Researcher: How does a small helical protein grip a ridge of hydrophobic side chains, prolines and glycines, where polar partners are mostly backbone atoms? That is the problem at this site on the MD-2-related lipid-recognition domain-containing protein from Strigamia maritima.

The target sequence is: MASKTFSFFALAIIAVFIHSGHADLQYTDCGSKTGTLEKVDMIPPCVTEVCTLPSGQNVTIKLTFKSNEVAKSVTAVVHGLIGGLPFPFPLPNPNACQDSGLTCPLQASTEYQYHEELPILSSYPKLAVTIKYELVDENKEDIVCVEIPSQIK

The starting 65-residue minibinder is: SLEEFKEQARLIVEMYEVNAEQMRESGYASEEEIEEFERDFKERFPEYLERKMKELERELREAAQ

Here is the predicted structure of the unmutated complex.
Amino acid sequence: MASKTFSFFALAIIAVFIHSGHADLQYTDCGSKTGTLEKVDMIPPCVTEVCTLPSGQNVTIKLTFKSNEVAKSVTAVVHGLIGGLPFPFPLPNPNACQDSGLTCPLQASTEYQYHEELPILSSYPKLAVTIKYELVDENKEDIVCVEIPSQIK
Amino acid sequence: SLEEFKEQARLIVEMYEVNAEQMRESGYASEEEIEEFERDFKERFPEYLERKMKELERELREAAQ
Repeated sequence: MASKTFSFFALAIIAVFIHSGHADLQYTDCGSKTGTLEKVDMIPPCVTEVCTLPSGQNVTIKLTFKSNEVAKSVTAVVHGLIGGLPFPFPLPNPNACQDSGLTCPLQASTEYQYHEELPILSSYPKLAVTIKYELVDENKEDIVCVEIPSQIK
Repeated sequence: SLEEFKEQARLIVEMYEVNAEQMRESGYASEEEIEEFERDFKERFPEYLERKMKELERELREAAQ
């Protein structure tokens, strides 16, 4: 096909296929300031645009990031956003310097792999929720901030 | 639709009630944090309802044209 219009459509189709050929977890960076988010993983794995949060089970959240600062302490703060309204999702262990794969103080220009269990209580209603997962430093500034579109099932 | 709006609002209130009860029972949250959560929800939920009602009215008006 010699048409310029056909050529542009063909390029757009190829780009869409290449991009959507990966079954990676879909997330949005919501304000990572002193770190760079590199990868987000979940167990059970999320292979769709909206991740399933199985009611009555724990979900493992893994964050791979590079710290661009020396951080003396790291605290995990989790909210569920429902209709834009924030609901605290308390963690049994919010201290990311302990048993979460991090060694504090964090060093600048250094890659870390954070992990933690997020309980999905059976009492939670089955609804769409965006998980907002923040790791904050001793100054309460976001090292990383990630939003994960999800559905409690 | 109006039914979807009503169901979402009901689920949000249910989530609020479960979340507040869990915060009190679990001991993970201080009394001050619980009170702040409750006050914040009571302030924001009416704003959410108003915003969603305006969106529904707009959708109904557009569908009627």

Modeller: All structures and outcomes here come from computation, not from experiment. The binder's two helices and connecting loop face two target stretches, I82 to P92 and L121 to L127. Mutations always refer to the binder, and residues numbered above 65 belong to the target. Each variant is compared with the reference, the best design so far.

Researcher: What does E14Q+V18A+A29S do?

Modeller: The modelled interaction is essentially unchanged, so the starting design remains the reference. On helix 1, Q14 still meets target P125 and A18 still meets S123 and Y124, suggesting that neither the charge nor the valine's branches are essential. In the loop, S29 grazes P90, and Y28 gains L91.

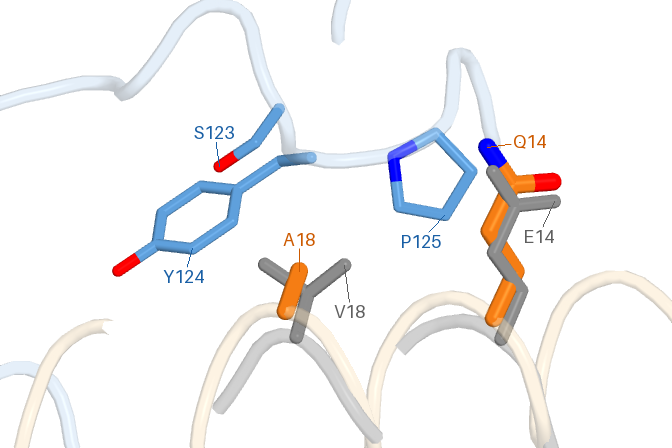
V18A and E14Q beside target S123, Y124 and P125, with old side chains gray, new ones orange and target residues blue. The close-ups each come from a single predicted structure, whose polar contacts are dashed; only those that persist from model to model count as bonds in the text.

Researcher: And L11M+I12L+M15Y, all on helix 1?

Modeller: The modelled interaction gets much weaker, with no reliable placement of the binder. In the reference, L11 covers target L127, I12 covers I82 and L85, and M15 reaches among I82, F87, F89, Y124 and P125. A rigid tyrosine may fit poorly where flexible methionine sits, though the mutations cannot be separated.

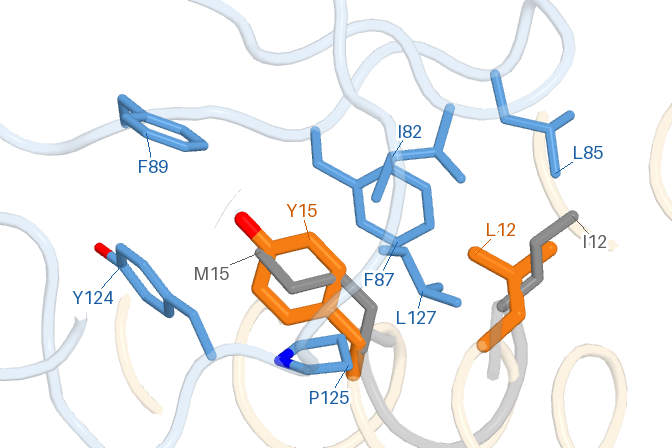
M15Y and I12L with target I82, L85, F87, F89, Y124, P125 and L127.

Researcher: How about L11R+E14I+Y48F?

Modeller: This weakens the modelled interaction. R11 leaves target L127 for P125 and a hydrogen bond to the K126 backbone. I14 keeps P125, F48 on helix 2 keeps G83 and L85, and loop residue Y28 loses P92. The new hydrogen bond may not repay the lost hydrophobic contacts.

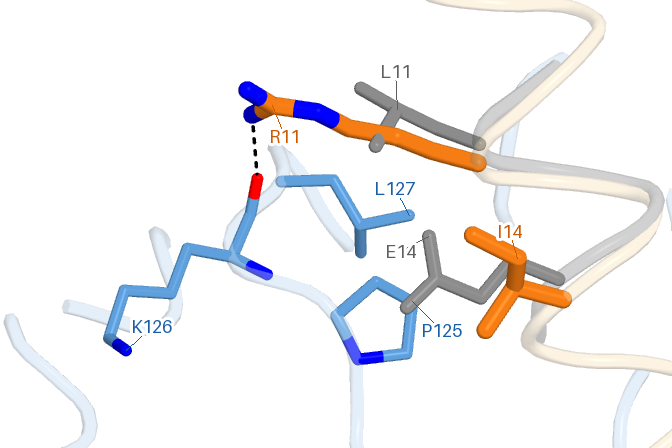
L11R and E14I near target P125, K126 and L127.

Researcher: What happens with Y16I+N19M+Y28W?

Modeller: The modelled interaction becomes far weaker. On helix 1, I16 sits against target F87, which Y16 only brushed. M19 trades asparagine's F87 contact and P88 backbone hydrogen bond for nonpolar contact with P88, F89 and Y124. W28 keeps P90 but not P92. Binder M15 also loses F89 and F41 loses F87, so the added bulk perhaps displaces useful neighbours.

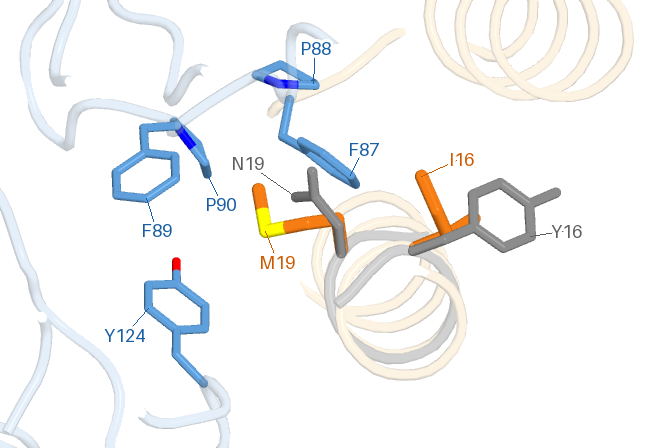
N19M and Y16I with target F87, P88, F89, P90 and Y124.

Researcher: Where does I12K+M23W+F41H lead?

Modeller: To a much weaker modelled interaction, without a dependable bound arrangement. Previously I12 lay against target I82 and L85, M23 on helix 1 against P88, and F41 on helix 2 against F87. Lysine and histidine bring polarity to greasy surfaces and tryptophan needs extra room, so any of them could be responsible.

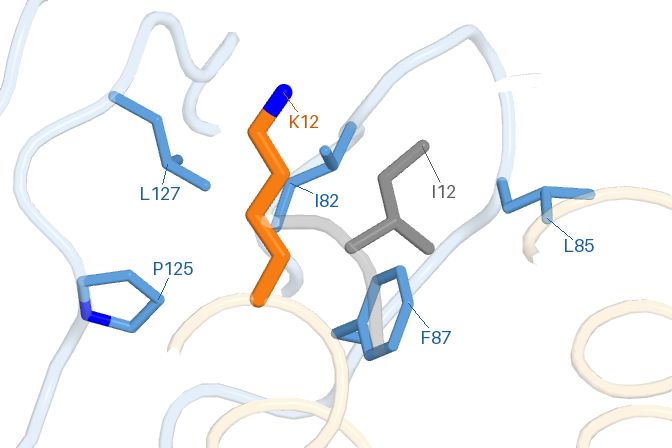
I12K with target I82, L85, F87, P125 and L127.

Researcher: What about L11Y+R44F+Y48Q?

Modeller: The modelled interaction weakens sharply, and the binder's position is uncertain. The mutations alter L11's contact with target L127, along with helix 2's hold on L85 and P86 through R44 and on G83 and L85 through Y48. Disturbing both ends of this patch together may be too much.

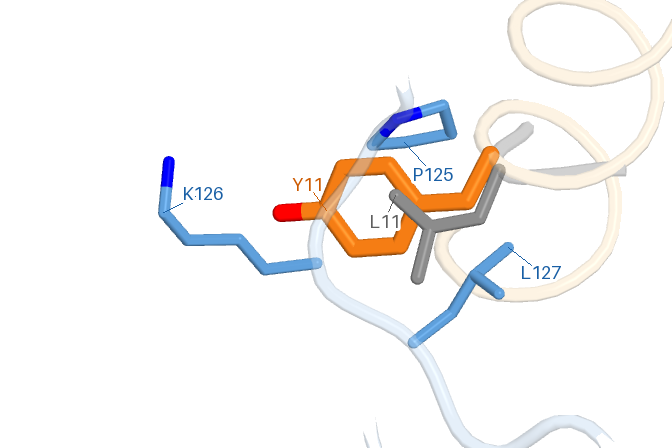
L11Y, laid onto the earlier design's pose, beside target P125, K126 and L127.

Researcher: How does I12Y+M15K+F37A fare?

Modeller: Its modelled interaction is far weaker, and no trustworthy complex emerges. A large ring replaces I12 beside target I82 and L85, a charge replaces M15 in the aromatic cluster, and alanine removes the helix 2 ring that covered F87 and P88. Crowding, buried charge and a cavity are all plausible causes.

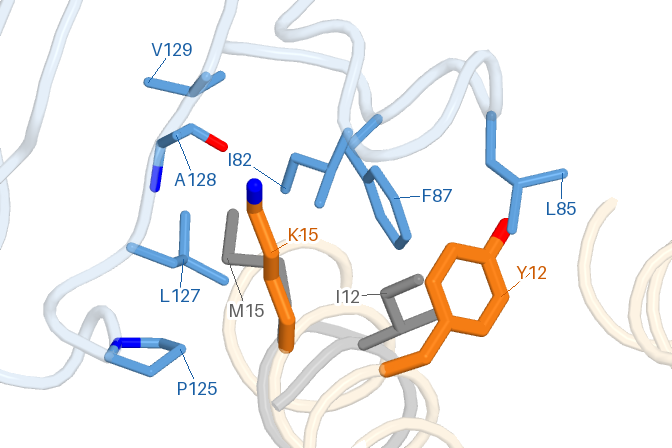
M15K and I12Y, laid onto the earlier design's pose, with target I82, L85, F87, P125, L127, A128 and V129.

Researcher: And L11R+E14W+F41I?

Modeller: The modelled interaction gets much weaker, leaving the binding mode unresolved. The original residues met target L127, P125 and F87, respectively. R11 still allowed a defined complex earlier, so suspicion falls on the bulky W14 or the loss of F41's ring, perhaps in combination with the arginine.

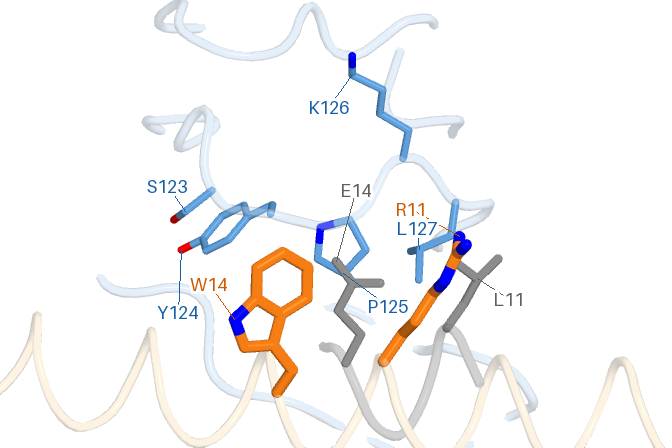
L11R and E14W with target S123, Y124, P125, K126 and L127.

Researcher: What comes of V18H+Q22Y+Y28F?

Modeller: A weaker modelled interaction. H18 keeps target S123 and Y124 and adds a hydrogen bond to the S123 backbone. Y22, on helix 1, keeps L121 and adds P90, while F28 adds L91 to P90 and P92. These gains do not explain the decline, and they show that more contact need not mean a better fit.

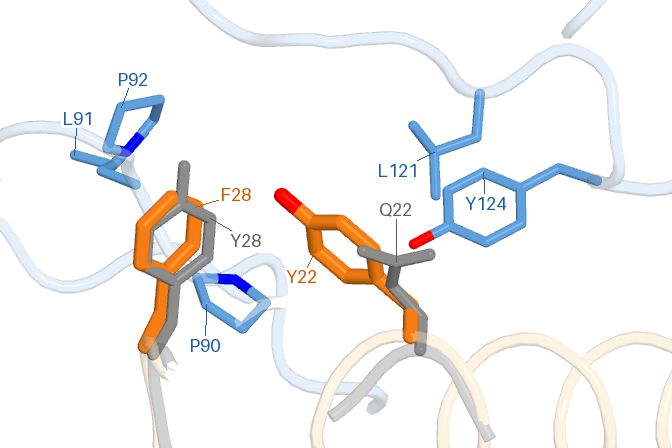
Y28F and Q22Y with target P90, L91, P92, L121 and Y124.

Researcher: What is the effect of V18P+N19T+L56V?

Modeller: The modelled interaction is much weaker, and the binder cannot be placed with confidence. V18 faced target S123 and Y124, N19 met F87 and hydrogen-bonded to P88, and L56 on helix 2 had no consistent target contact. Proline lacks the backbone NH a helix needs, making P18 a likely but unproven cause.

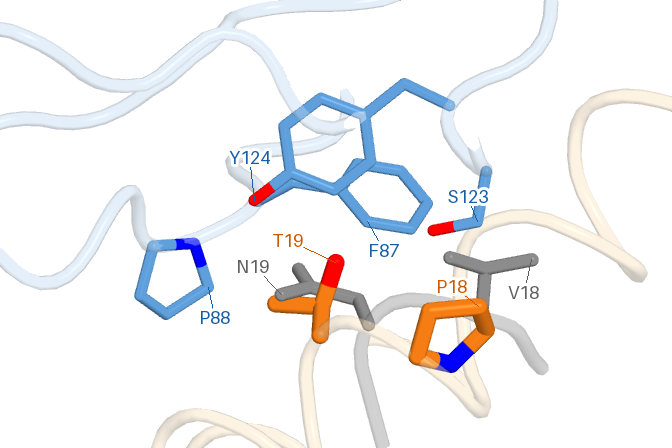
N19T and V18P near target F87, P88, S123 and Y124.

Researcher: How about M15F+Y28F+R44M?

Modeller: Here the modelled interaction gets weaker. F15 gains target L127 but gives up F89, F28 retains only P92, and M44 keeps P86 while losing L85. Binder N19 also loses F87. The replacements are all hydrophobic, so shape seems to matter beyond greasiness.

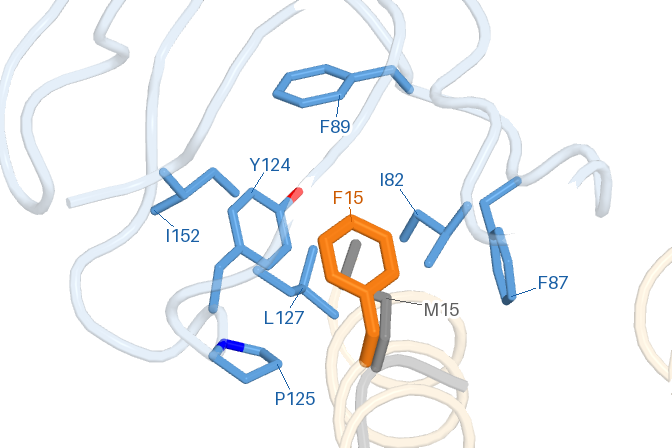
M15F among target I82, F87, F89, Y124, P125, L127 and I152.

Researcher: And F45Y+Y48F+R51K, on helix 2?

Modeller: The modelled interaction weakens despite these conservative swaps. Y45 skims target L85 as F45 did, and F48 keeps G83 and L85. K51 loses arginine's faint contact with G83. That loss or the missing Y48 hydroxyl might matter, but the contacts offer little explanation.

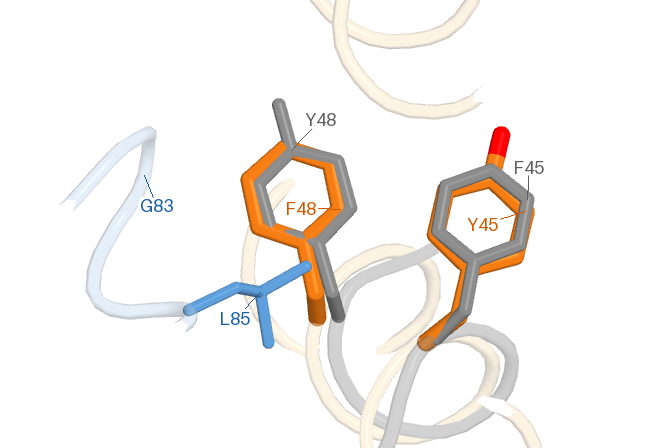
Y48F and F45Y beside target G83 and L85.

Researcher: What does E14Q+Q22N+Y28L give?

Modeller: A stronger modelled interaction, so this becomes the reference and all three mutations carry forward. The partners stay the same: Q14 meets target P125, N22 meets L121, and L28 meets P90 and P92. E14Q was part of a neutral variant earlier, which hints that the smaller residues at 22 and 28 fit better, though neither is isolated.

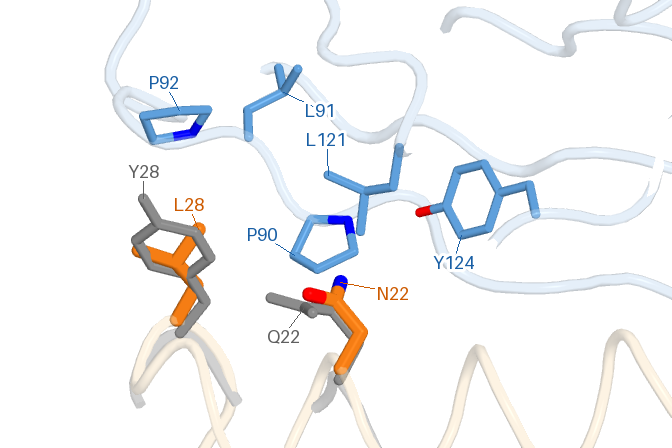
Y28L and Q22N with target P90, L91, P92, L121 and Y124.

Researcher: What happens with V18A+N19T+A29S on that reference?

Modeller: The modelled interaction gets stronger, and these mutations join the reference. A18 retains target S123 and Y124, and S29 lightly touches P90. T19 drops the backbone hydrogen bond and nestles against F87 and P88, where its methyl group may suit the rings. V18A and A29S appeared in the neutral variant, which points toward T19, although the background differs. This also strengthens the suspicion against P18, threonine's earlier companion.

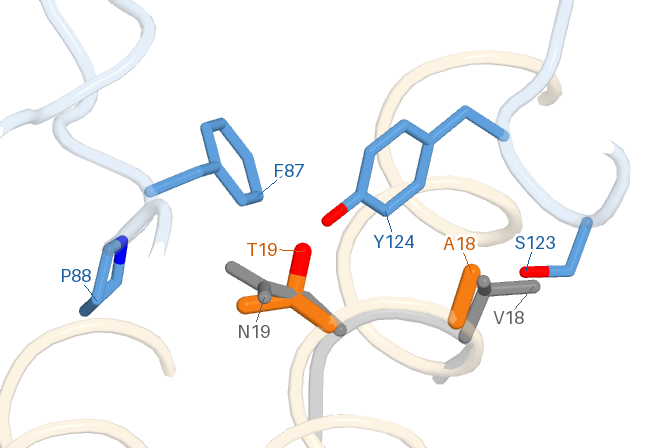
N19T and V18A with target F87, P88, S123 and Y124.

Researcher: How does N22F+F37W+Y48S compare?

Modeller: The modelled interaction gets far weaker, and the binder shifts. F22 keeps target L121, and W37 keeps F87 and P88 while adding a hydrogen bond to the P88 backbone. S48 leaves G83 and L85 for P86. On helix 1, F5 gains L85, L11 gains P125 and I12 gains F87, but Q14 loses P125 and A18 loses S123 and Y124. Added bulk or the missing Y48 ring may tip the binder out of position.

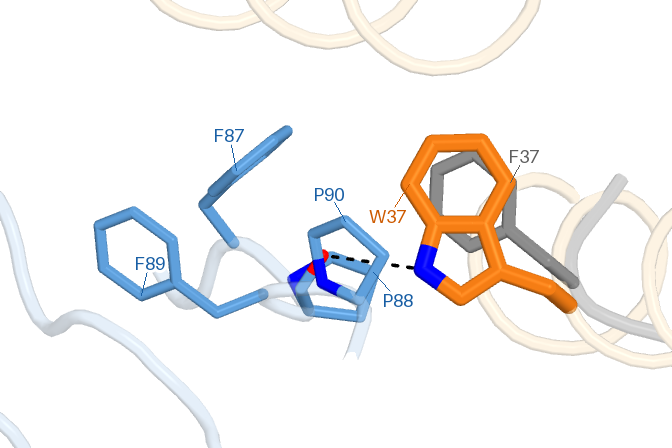
F37W, with the old binder laid onto the new pose, near target F87, P88, F89 and P90.

Researcher: What about Q8L+Q14M+T19Y?

Modeller: The modelled interaction weakens greatly, with no credible docked arrangement. In the reference, helix 1 brushes target I82 with Q8, meets P125 with Q14, and meets F87 and P88 with T19. Tyrosine may be too large there, consistent with the variant carrying M19, but the other mutations could contribute.

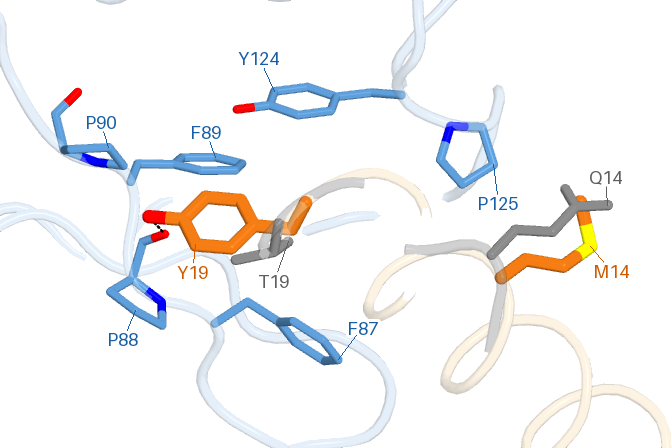
T19Y and Q14M with target F87, P88, F89, P90, Y124 and P125.

Researcher: And L11V+S29G+Y48K?

Modeller: A much weaker modelled interaction results, and the binder moves. V11 meets target P125 instead of L127, G29 loses the light touch on P90, and K48 exchanges G83 and L85 for P86. Binder F5, Q8 and Y16 settle against L85, I82 and F87, respectively, while Q14 loses P125, M15 loses F89 and A18 loses S123. Both shifted variants lack a ring at 48, suggesting that it helps orient the binder.

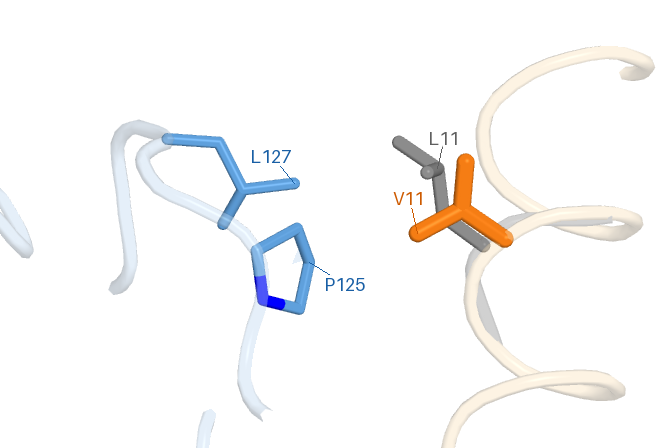
L11V, with the old binder laid onto the new pose, beside target P125 and L127.

Researcher: Which design comes out best overall?

Modeller: The one carrying E14Q+V18A+N19T+Q22N+Y28L+A29S. Its modelled interaction is far stronger than the starting design's, and its interface is confidently predicted, including a hydrogen bond from binder R51 to the target G83 backbone.

Its sequence is: SLEEFKEQARLIVQMYEATAENMRESGLSSEEEIEEFERDFKERFPEYLERKMKELERELREAAQ

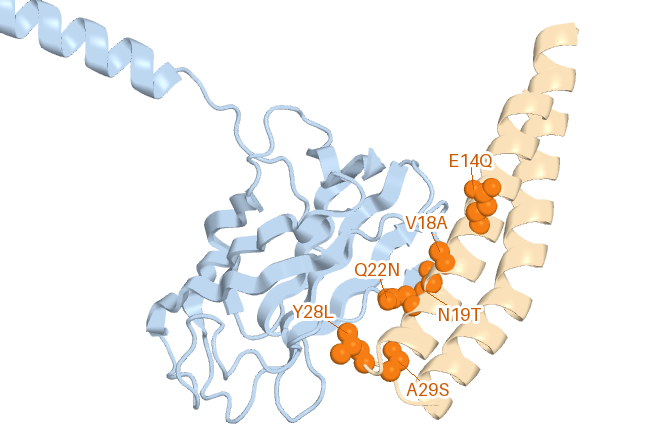
The whole final complex, with the target pale blue, the binder pale orange and side chains that differ from the start as orange spheres.

Researcher: What does this target want from a binder?

Modeller: The predictions favor a hydrophobic centre with compact residues beside it, though the mutations come in groups and individual preferences remain inferences. On helix 1, they favor aliphatic L11 and I12 against target L127, I82 and L85, and flexible M15 among F87, F89 and Y124. On helix 2, they favor aromatic F37 and F41 over F87, Y48 over G83 and L85, and long arginines at 44 and 51 beside P86 and G83.

Around that centre, they favor small A18 by target S123 and Y124, T19 and M23 at P88, short polar N22 by L121, and L28 across P90 and P92. They disfavor charges in the hydrophobic centre, proline within helix 1, large side chains at 18, 19 or 22, and giving up close nonpolar fit for an extra hydrogen bond.